Scientist: The surface our nanobody covers is a patch of greasy helix side chains beside an acidic loop, on a helix-turn-helix domain protein from Methylophaga.

Target sequence: MQKKAKNRAEIIEQLKERMNSFKLTVTHDPLVPEWLAADMLRLKSDVFVEIVLLDDCPLKPIYKSGGRFYRLDDIAEFYETYE

Starting nanobody: QVQLQESGGGLVQAGGSLRLSCAASGGNLRFLNMAWFRQAPGKAREFAAGIESGYGSTDYEDSVKGRFTISRDNAKNTMYLQMNSLKPEDTAVYYCAARSMFRKGPISDPSSYSYWGKGTQVTVSS

A model of the two together, with the target as the first chain:
Amino acid sequence: MQKKAKNRAEIIEQLKERMNSFKLTVTHDPLVPEWLAADMLRLKSDVFVEIVLLDDCPLKPIYKSGGRFYRLDDIAEFYETYE
Amino acid sequence: QVQLQESGGGLVQAGGSLRLSCAASGGNLRFLNMAWFRQAPGKAREFAAGIESGYGSTDYEDSVKGRFTISRDNAKNTMYLQMNSLKPEDTAVYYCAARSMFRKGPISDPSSYSYWGKGTQVTVSS
């Protein structure tokens, strides 16, 4: 099995570039809408929701007008830890 | 809500083999740690074999090591327990169990599991 090593900073930079490609504002602590969070982890939205509903999932949704959002830093940590 | 259904239990003579299946629905077993536990009459439920998500690292109770093999088929969303060289002491109800891949602690700890099947009887006659 091939394993691709990336550090947290590289992951964060790539995710910020992904946000920019969809013309989303990238602040110092960006919030990512759920559809994009799923896309960033290369998961279909229904699979992503299944994962975040698992007990003890470290990805915690933030509820805002317009749905569920996730901190970019949390997505990066998840990617680094589990993918 | 993850649901688990065991199958493959039955009556077998000592030295024989059985393959248990645990079909998962309502969840993707790729993201679950899963295990088989067994309970003989009058005894506590004990760990038999476990398989982690990801690489699929396995662990076995000492008395079944070398005889039992846990595996999974992600395409069928099904976990298996291949049981060879069966002994009368293997007679028990076998339970499939699952927990979130995020749950910490030993895979052998039954209290860490959130989802359980109803069990399937395995009876090994001499």

How do they meet?

Colleague: Numbering each chain sequentially, the binder's CDR1 lies against target Val47, Glu50 and Ile51, while CDR3 spans the Leu54 to Pro58 loop, Phe78 and Tyr82. Structures and outcomes alike are computed, so each verdict comes from a model's prediction rather than an experiment.

Scientist: The first trial substitutes Y55D, F102H and Y115D in the binder. Tyr55 and Tyr115 graze target Lys3 and Asp55, respectively; Phe102 nestles among target Ile51, Leu54, Asp56, Cys57, Pro58, Phe78 and Tyr82.

Colleague: Predicted binding is far weaker, and the model cannot place the binder reliably. Polar histidine may suit that greasy pocket poorly, though the two new aspartates could contribute.

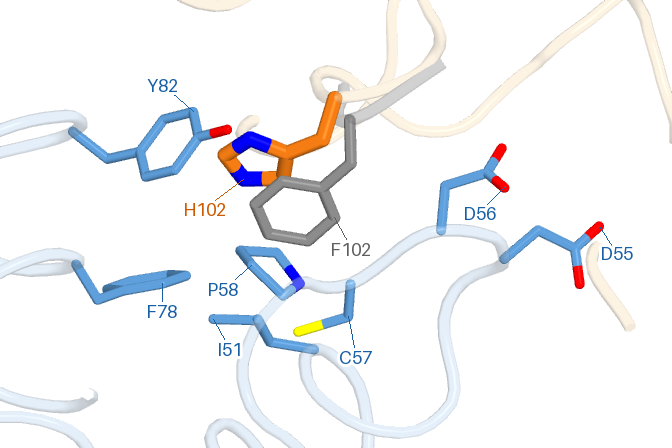
F102H overlaid on the earlier pose near target Ile51, Phe78 and Tyr82, with the old side chain gray, the new orange and target residues blue. Here and below, any dashes link polar atoms that lie close in one sampled model; a bond that most other predictions lack is treated as absent in the text.

Scientist: Next are G54V, S100R and S111N. Only Ser100 has steady contact, lying against target Asp55 and hydrogen-bonding to its backbone.

Colleague: Computed binding goes down. The pose is uncertain, so losing that hydrogen bond is only one possible cause.

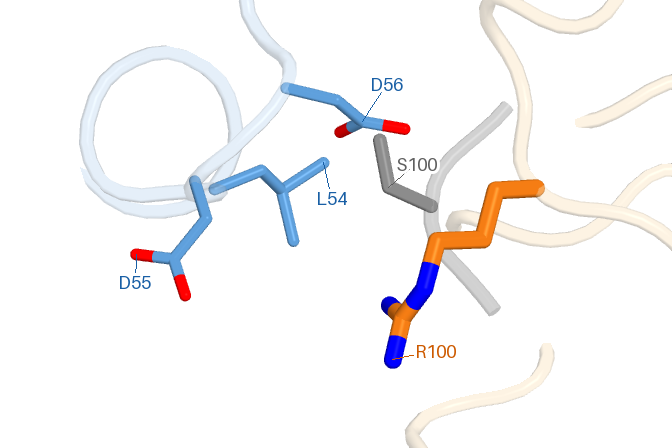
S100R beside target Leu54, Asp55 and Asp56.

Scientist: What about F31M, S100T and S114Q? Phe31 rests on target Val47 and Ile51, while Ser100 bonds to target Asp55 and Ser114 brushes it.

Colleague: This underperforms in silico, with no dependable pose. Flexible methionine might cover the helix less well than a ring, but the substitutions aren't separated.

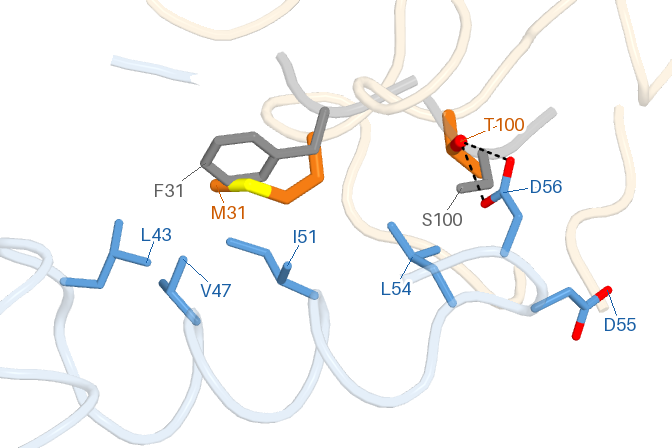
F31M and S100T with target Val47, Ile51 and Asp55.

Scientist: And S111N with S114D? Ser111 has no lasting contact, and Ser114 just reaches target Asp55.

Colleague: The pair is predicted to be severely damaging. No convincing complex emerges, and such slight original contacts don't explain why.

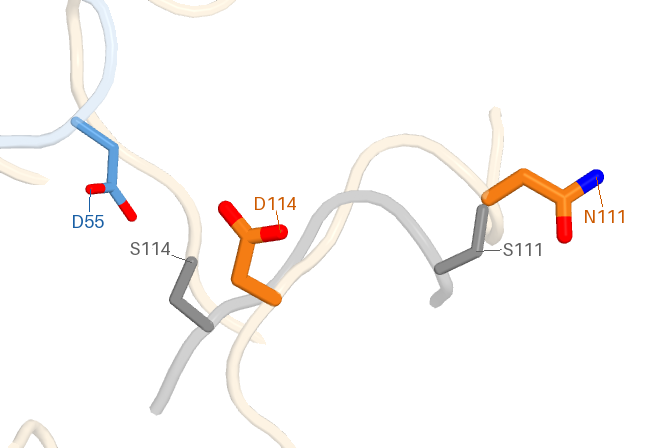
S114D and S111N with target Asp55.

Scientist: Then M101W and R103K. Met101 leans on target Tyr82, and Arg103 forms salt bridges with target Asp55 and Asp56.

Colleague: It is much less likely to bind, by the model, and its placement is unresolved. Tryptophan may be too bulky, or lysine may span the aspartates less well than arginine.

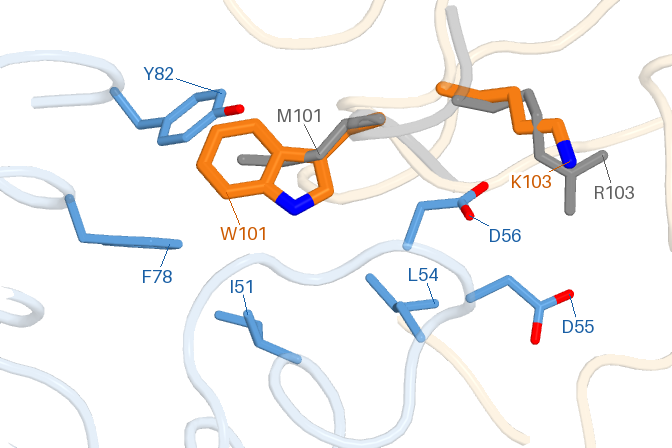
M101W and R103K overlaid on the earlier pose, near target Asp55, Asp56 and Tyr82.

Scientist: How about N28S and F31Y? Asn28 makes a backbone hydrogen bond with target Glu50, and Phe31 covers target Val47 and Ile51.

Colleague: They are predicted to be tolerated, with little change, so the starting design remains the incumbent. Tyr31 keeps the ring's contacts, and Ser28 adds a hydrogen bond to Glu50. The pose shifts: binder Gln1 reaches target Leu54 and Asp55, while Ser100 loses Asp55 and Phe102 loses Leu54. Gains and losses may cancel.

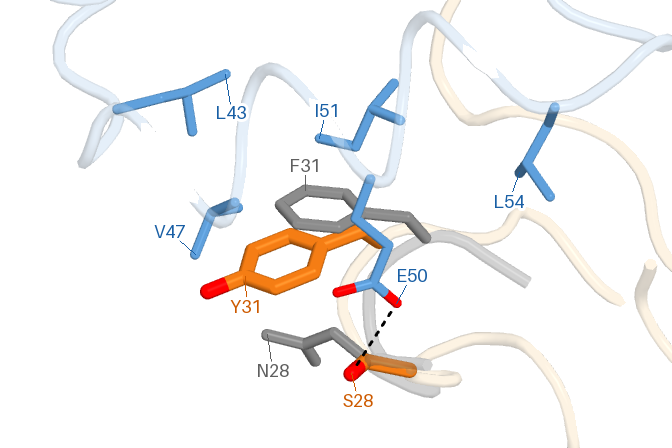
F31Y and N28S beside target Val47, Glu50 and Ile51.

Scientist: S114F alone, replacing the serine that skims target Asp55?

Colleague: Predicted binding is weaker, and the docking is unclear. A large hydrophobic ring may be ill suited to the edge of an acidic loop.

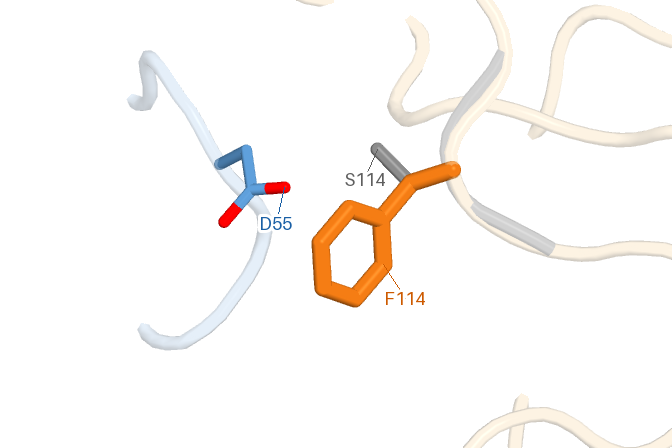
S114F overlaid on the earlier pose beside target Asp55.

Scientist: Now R30L, G54V and S100R. Arg30 and Gly54 lack steady contacts; Ser100 holds the backbone of target Asp55.

Colleague: This outperforms in silico and becomes the incumbent. In a shifted pose, Val54 meets target Ile51, and Arg100 forms a salt bridge with target Asp56 as Arg103 gives its own up. Binder Tyr55 now touches target Leu43 and Glu83 and hydrogen-bonds to the Leu41 backbone. The broader coverage probably helps. Leu30 has no steady contact, yet G54V and S100R fared worse alongside S111N, so either R30L helps indirectly or S111N hurts, or both.

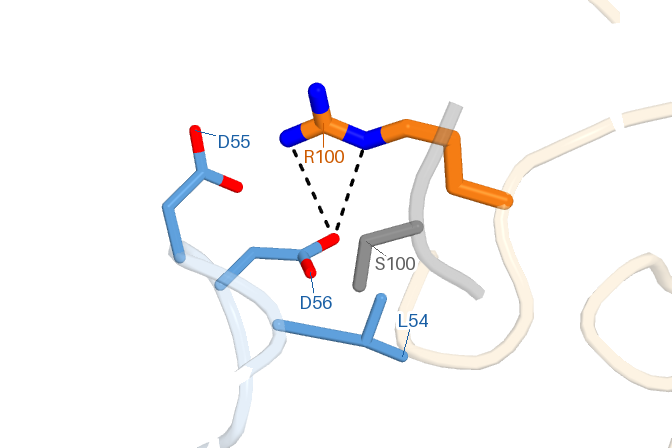
S100R with target Leu54, Asp55 and Asp56.

Scientist: From there, V54L, R100E and F102I? Val54 touches target Ile51, Arg100 pairs with target Asp56, and Phe102 fills its pocket.

Colleague: Computed binding drops sharply, and no pose is trustworthy. Glutamate would likely repel Asp56, and isoleucine lacks the ring's broad face; either could matter.

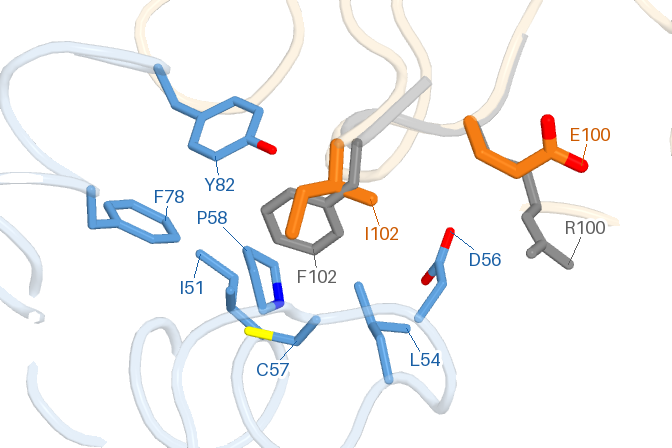
F102I and R100E overlaid on the earlier pose, near target Asp56, Phe78 and Tyr82.

Scientist: Take M101I and F102W. Met101 now contacts target Ile51 and Leu54, next to Phe102 in the pocket.

Colleague: The model finds this far less likely to bind and settles on no firm arrangement. Tryptophan may overfill the pocket, or branched isoleucine may distort the binder's loop.

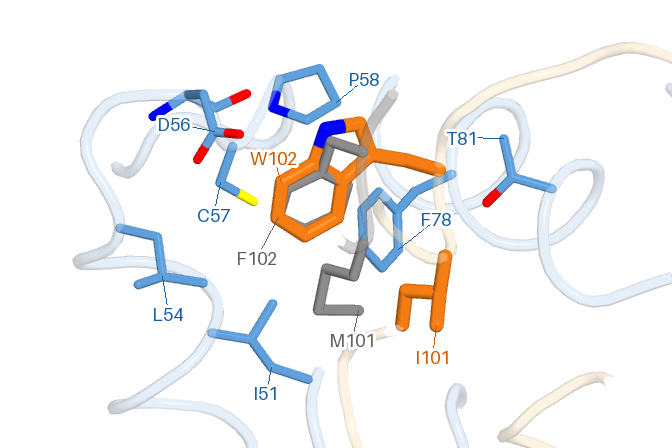
F102W and M101I among target Ile51, Leu54, Pro58 and Phe78.

Scientist: What of S57R, F102L and K104S? Of these binder residues, only the pocket-filling Phe102 consistently touches the target.

Colleague: Predicted binding is much weaker, without a credible pose. Since leucine is also hydrophobic, the pocket may need an aromatic shape, although the other substitutions cloud that inference.

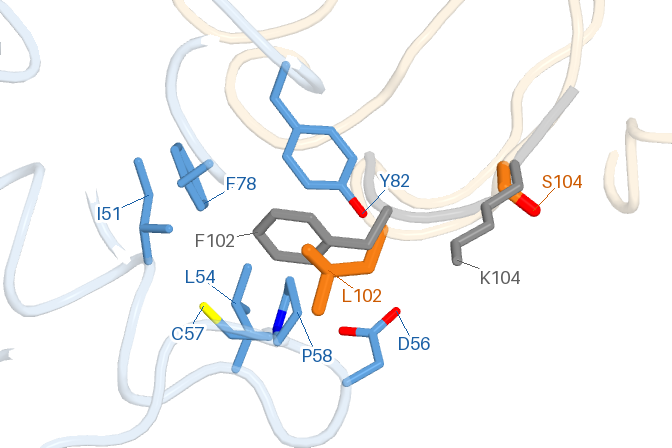
F102L and K104S overlaid on the earlier pose, with target Ile51, Pro58, Phe78 and Tyr82.

Scientist: E52F by itself? The binder's Glu52 only grazes target Tyr82.

Colleague: It is predicted to be advantageous and is carried forward. Phe52 makes no steady target contact, so contacts don't explain the gain. Removing a negative charge near an acidic surface might help, as might firmer packing within the binder.

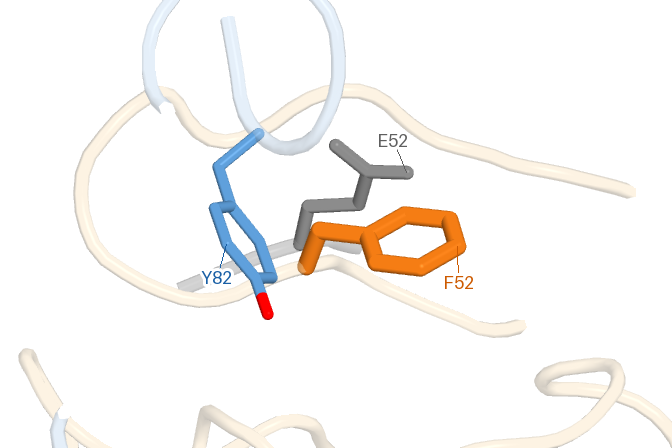
E52F near target Tyr82.

Scientist: Next come F31V, Y55F and M101V. Phe31 covers target Val47, Glu50 and Ile51, and Met101 touches Ile51. Tyr55 bonds to the target's Leu41 backbone and lies against Leu43, Tyr82 and Glu83.

Colleague: Computed binding goes down steeply. Val31 misses Val47, and Val101 only brushes target Ile51 and Thr81. Phe55, lacking the hydroxyl, loses the hydrogen bond and rests on target Arg42 and Tyr82. Elsewhere, despite some new contacts, Val54 leaves Ile51, Phe102 leaves Tyr82, and Arg100 loses a salt bridge to target Asp55. Smaller side chains and the missing hydroxyl plausibly loosen the fit together.

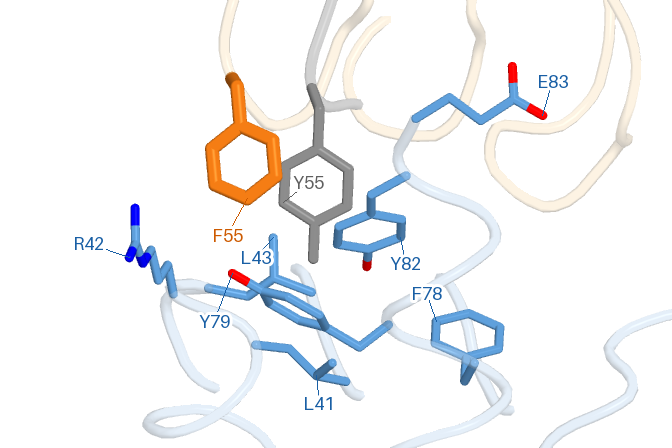
Y55F among target Leu41, Arg42, Leu43, Tyr82 and Glu83.

Scientist: And S53A with S114D? Neither serine holds a steady contact in the incumbent.

Colleague: Predicted binding is stronger, making this the new incumbent. Neither replacement gains a contact, and Met101 loses target Ile51, so the interface offers no clear explanation. S114D fared badly with S111N, which again casts suspicion on Asn111, though the background differs.

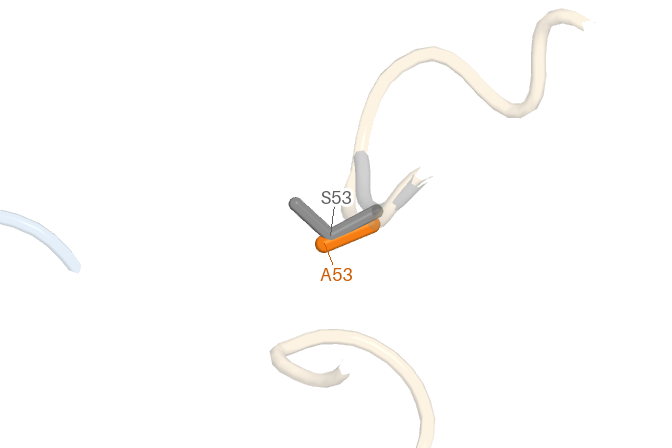
S53A, with no target residue close enough to be drawn.

Scientist: Consider F31N, Y55Q and F102L. These rings contact, respectively, the target's Val47 to Ile51 stretch, its Leu41 backbone and nearby side chains, and the pocket.

Colleague: This underperforms badly in silico, leaving the pose in doubt. Removing all those rings probably sacrifices too much hydrophobic contact.

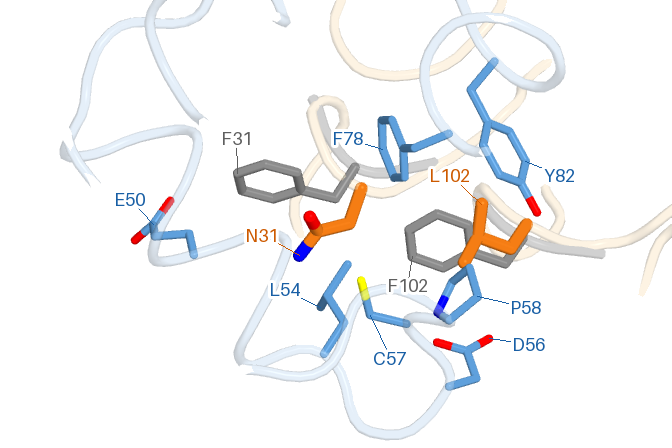
F102L and F31N overlaid on the earlier pose, near target Glu50, Phe78 and Tyr82.

Scientist: What about F31V, V54D and F102I? All three original residues touch target Ile51.

Colleague: The combination is predicted to be highly damaging, and the model finds no reliable placement. It probably strips cover from Ile51 while putting a charge against that nonpolar side chain.

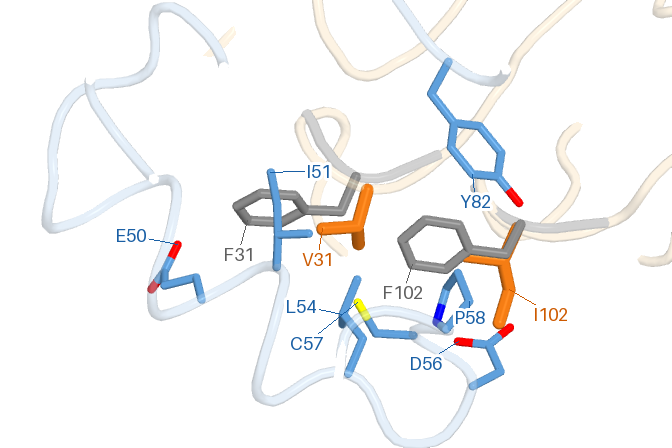
F102I and F31V overlaid on the earlier pose, around target Glu50, Ile51 and Tyr82.

Scientist: Then V54G, Y55K and Y113F. Val54 meets target Ile51, Tyr55 bonds to the target's Leu41 backbone, and Tyr113 has no steady partner.

Colleague: Computed binding falls a long way, with no well-defined complex. Glycine offers Ile51 no side chain, and lysine probably cannot reproduce tyrosine's flat contact and hydrogen bond.

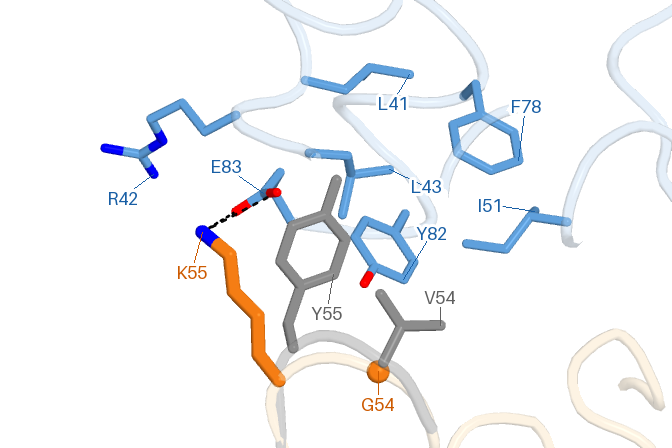
Y55K and V54G with target Leu41, Leu43, Ile51 and Glu83.

Scientist: Which design comes out best overall?

Colleague: The one carrying R30L, E52F, S53A, G54V, S100R and S114D. Its predicted binding is far stronger than the starting design's, though the modelled interface is only moderately confident.

Its sequence: QVQLQESGGGLVQAGGSLRLSCAASGGNLLFLNMAWFRQAPGKAREFAAGIFAVYGSTDYEDSVKGRFTISRDNAKNTMYLQMNSLKPEDTAVYYCAARRMFRKGPISDPSSYDYWGKGTQVTVSS

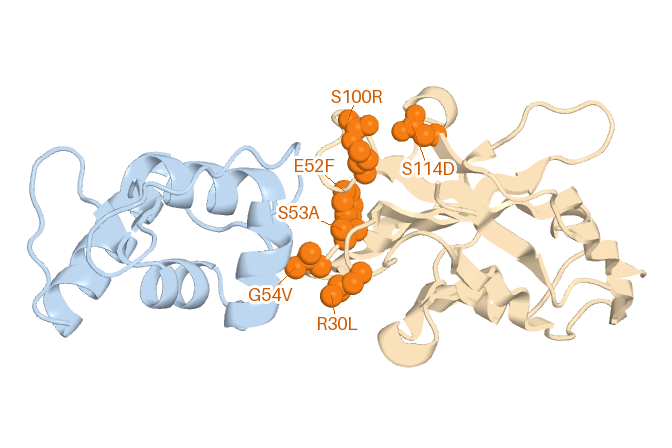
The final complex, target pale blue and binder pale orange, with side chains that differ from the start as orange spheres.

Scientist: So what does this target want from a binder?

Colleague: The predictions favor phenylalanine at binder position 102, in the pocket lined by target Ile51, Leu54, Pro58, Phe78 and Tyr82. They favor a ring at 31 over target Val47 and Ile51, valine at 54 against Ile51, tyrosine at 55 bonding to the target's Leu41 backbone, and arginine at 100 facing target Asp56. Leu30, Phe52, Ala53 and Asp114 accompany predicted gains without steady contacts, and only Phe52 is tested alone.

They disfavor replacing Phe102, removing the rings at 31 and 55, acidic residues at 54 or 100, asparagine at 111 and phenylalanine at 114. Apart from S114F, those warnings come from combined substitutions, so individual blame remains an inference.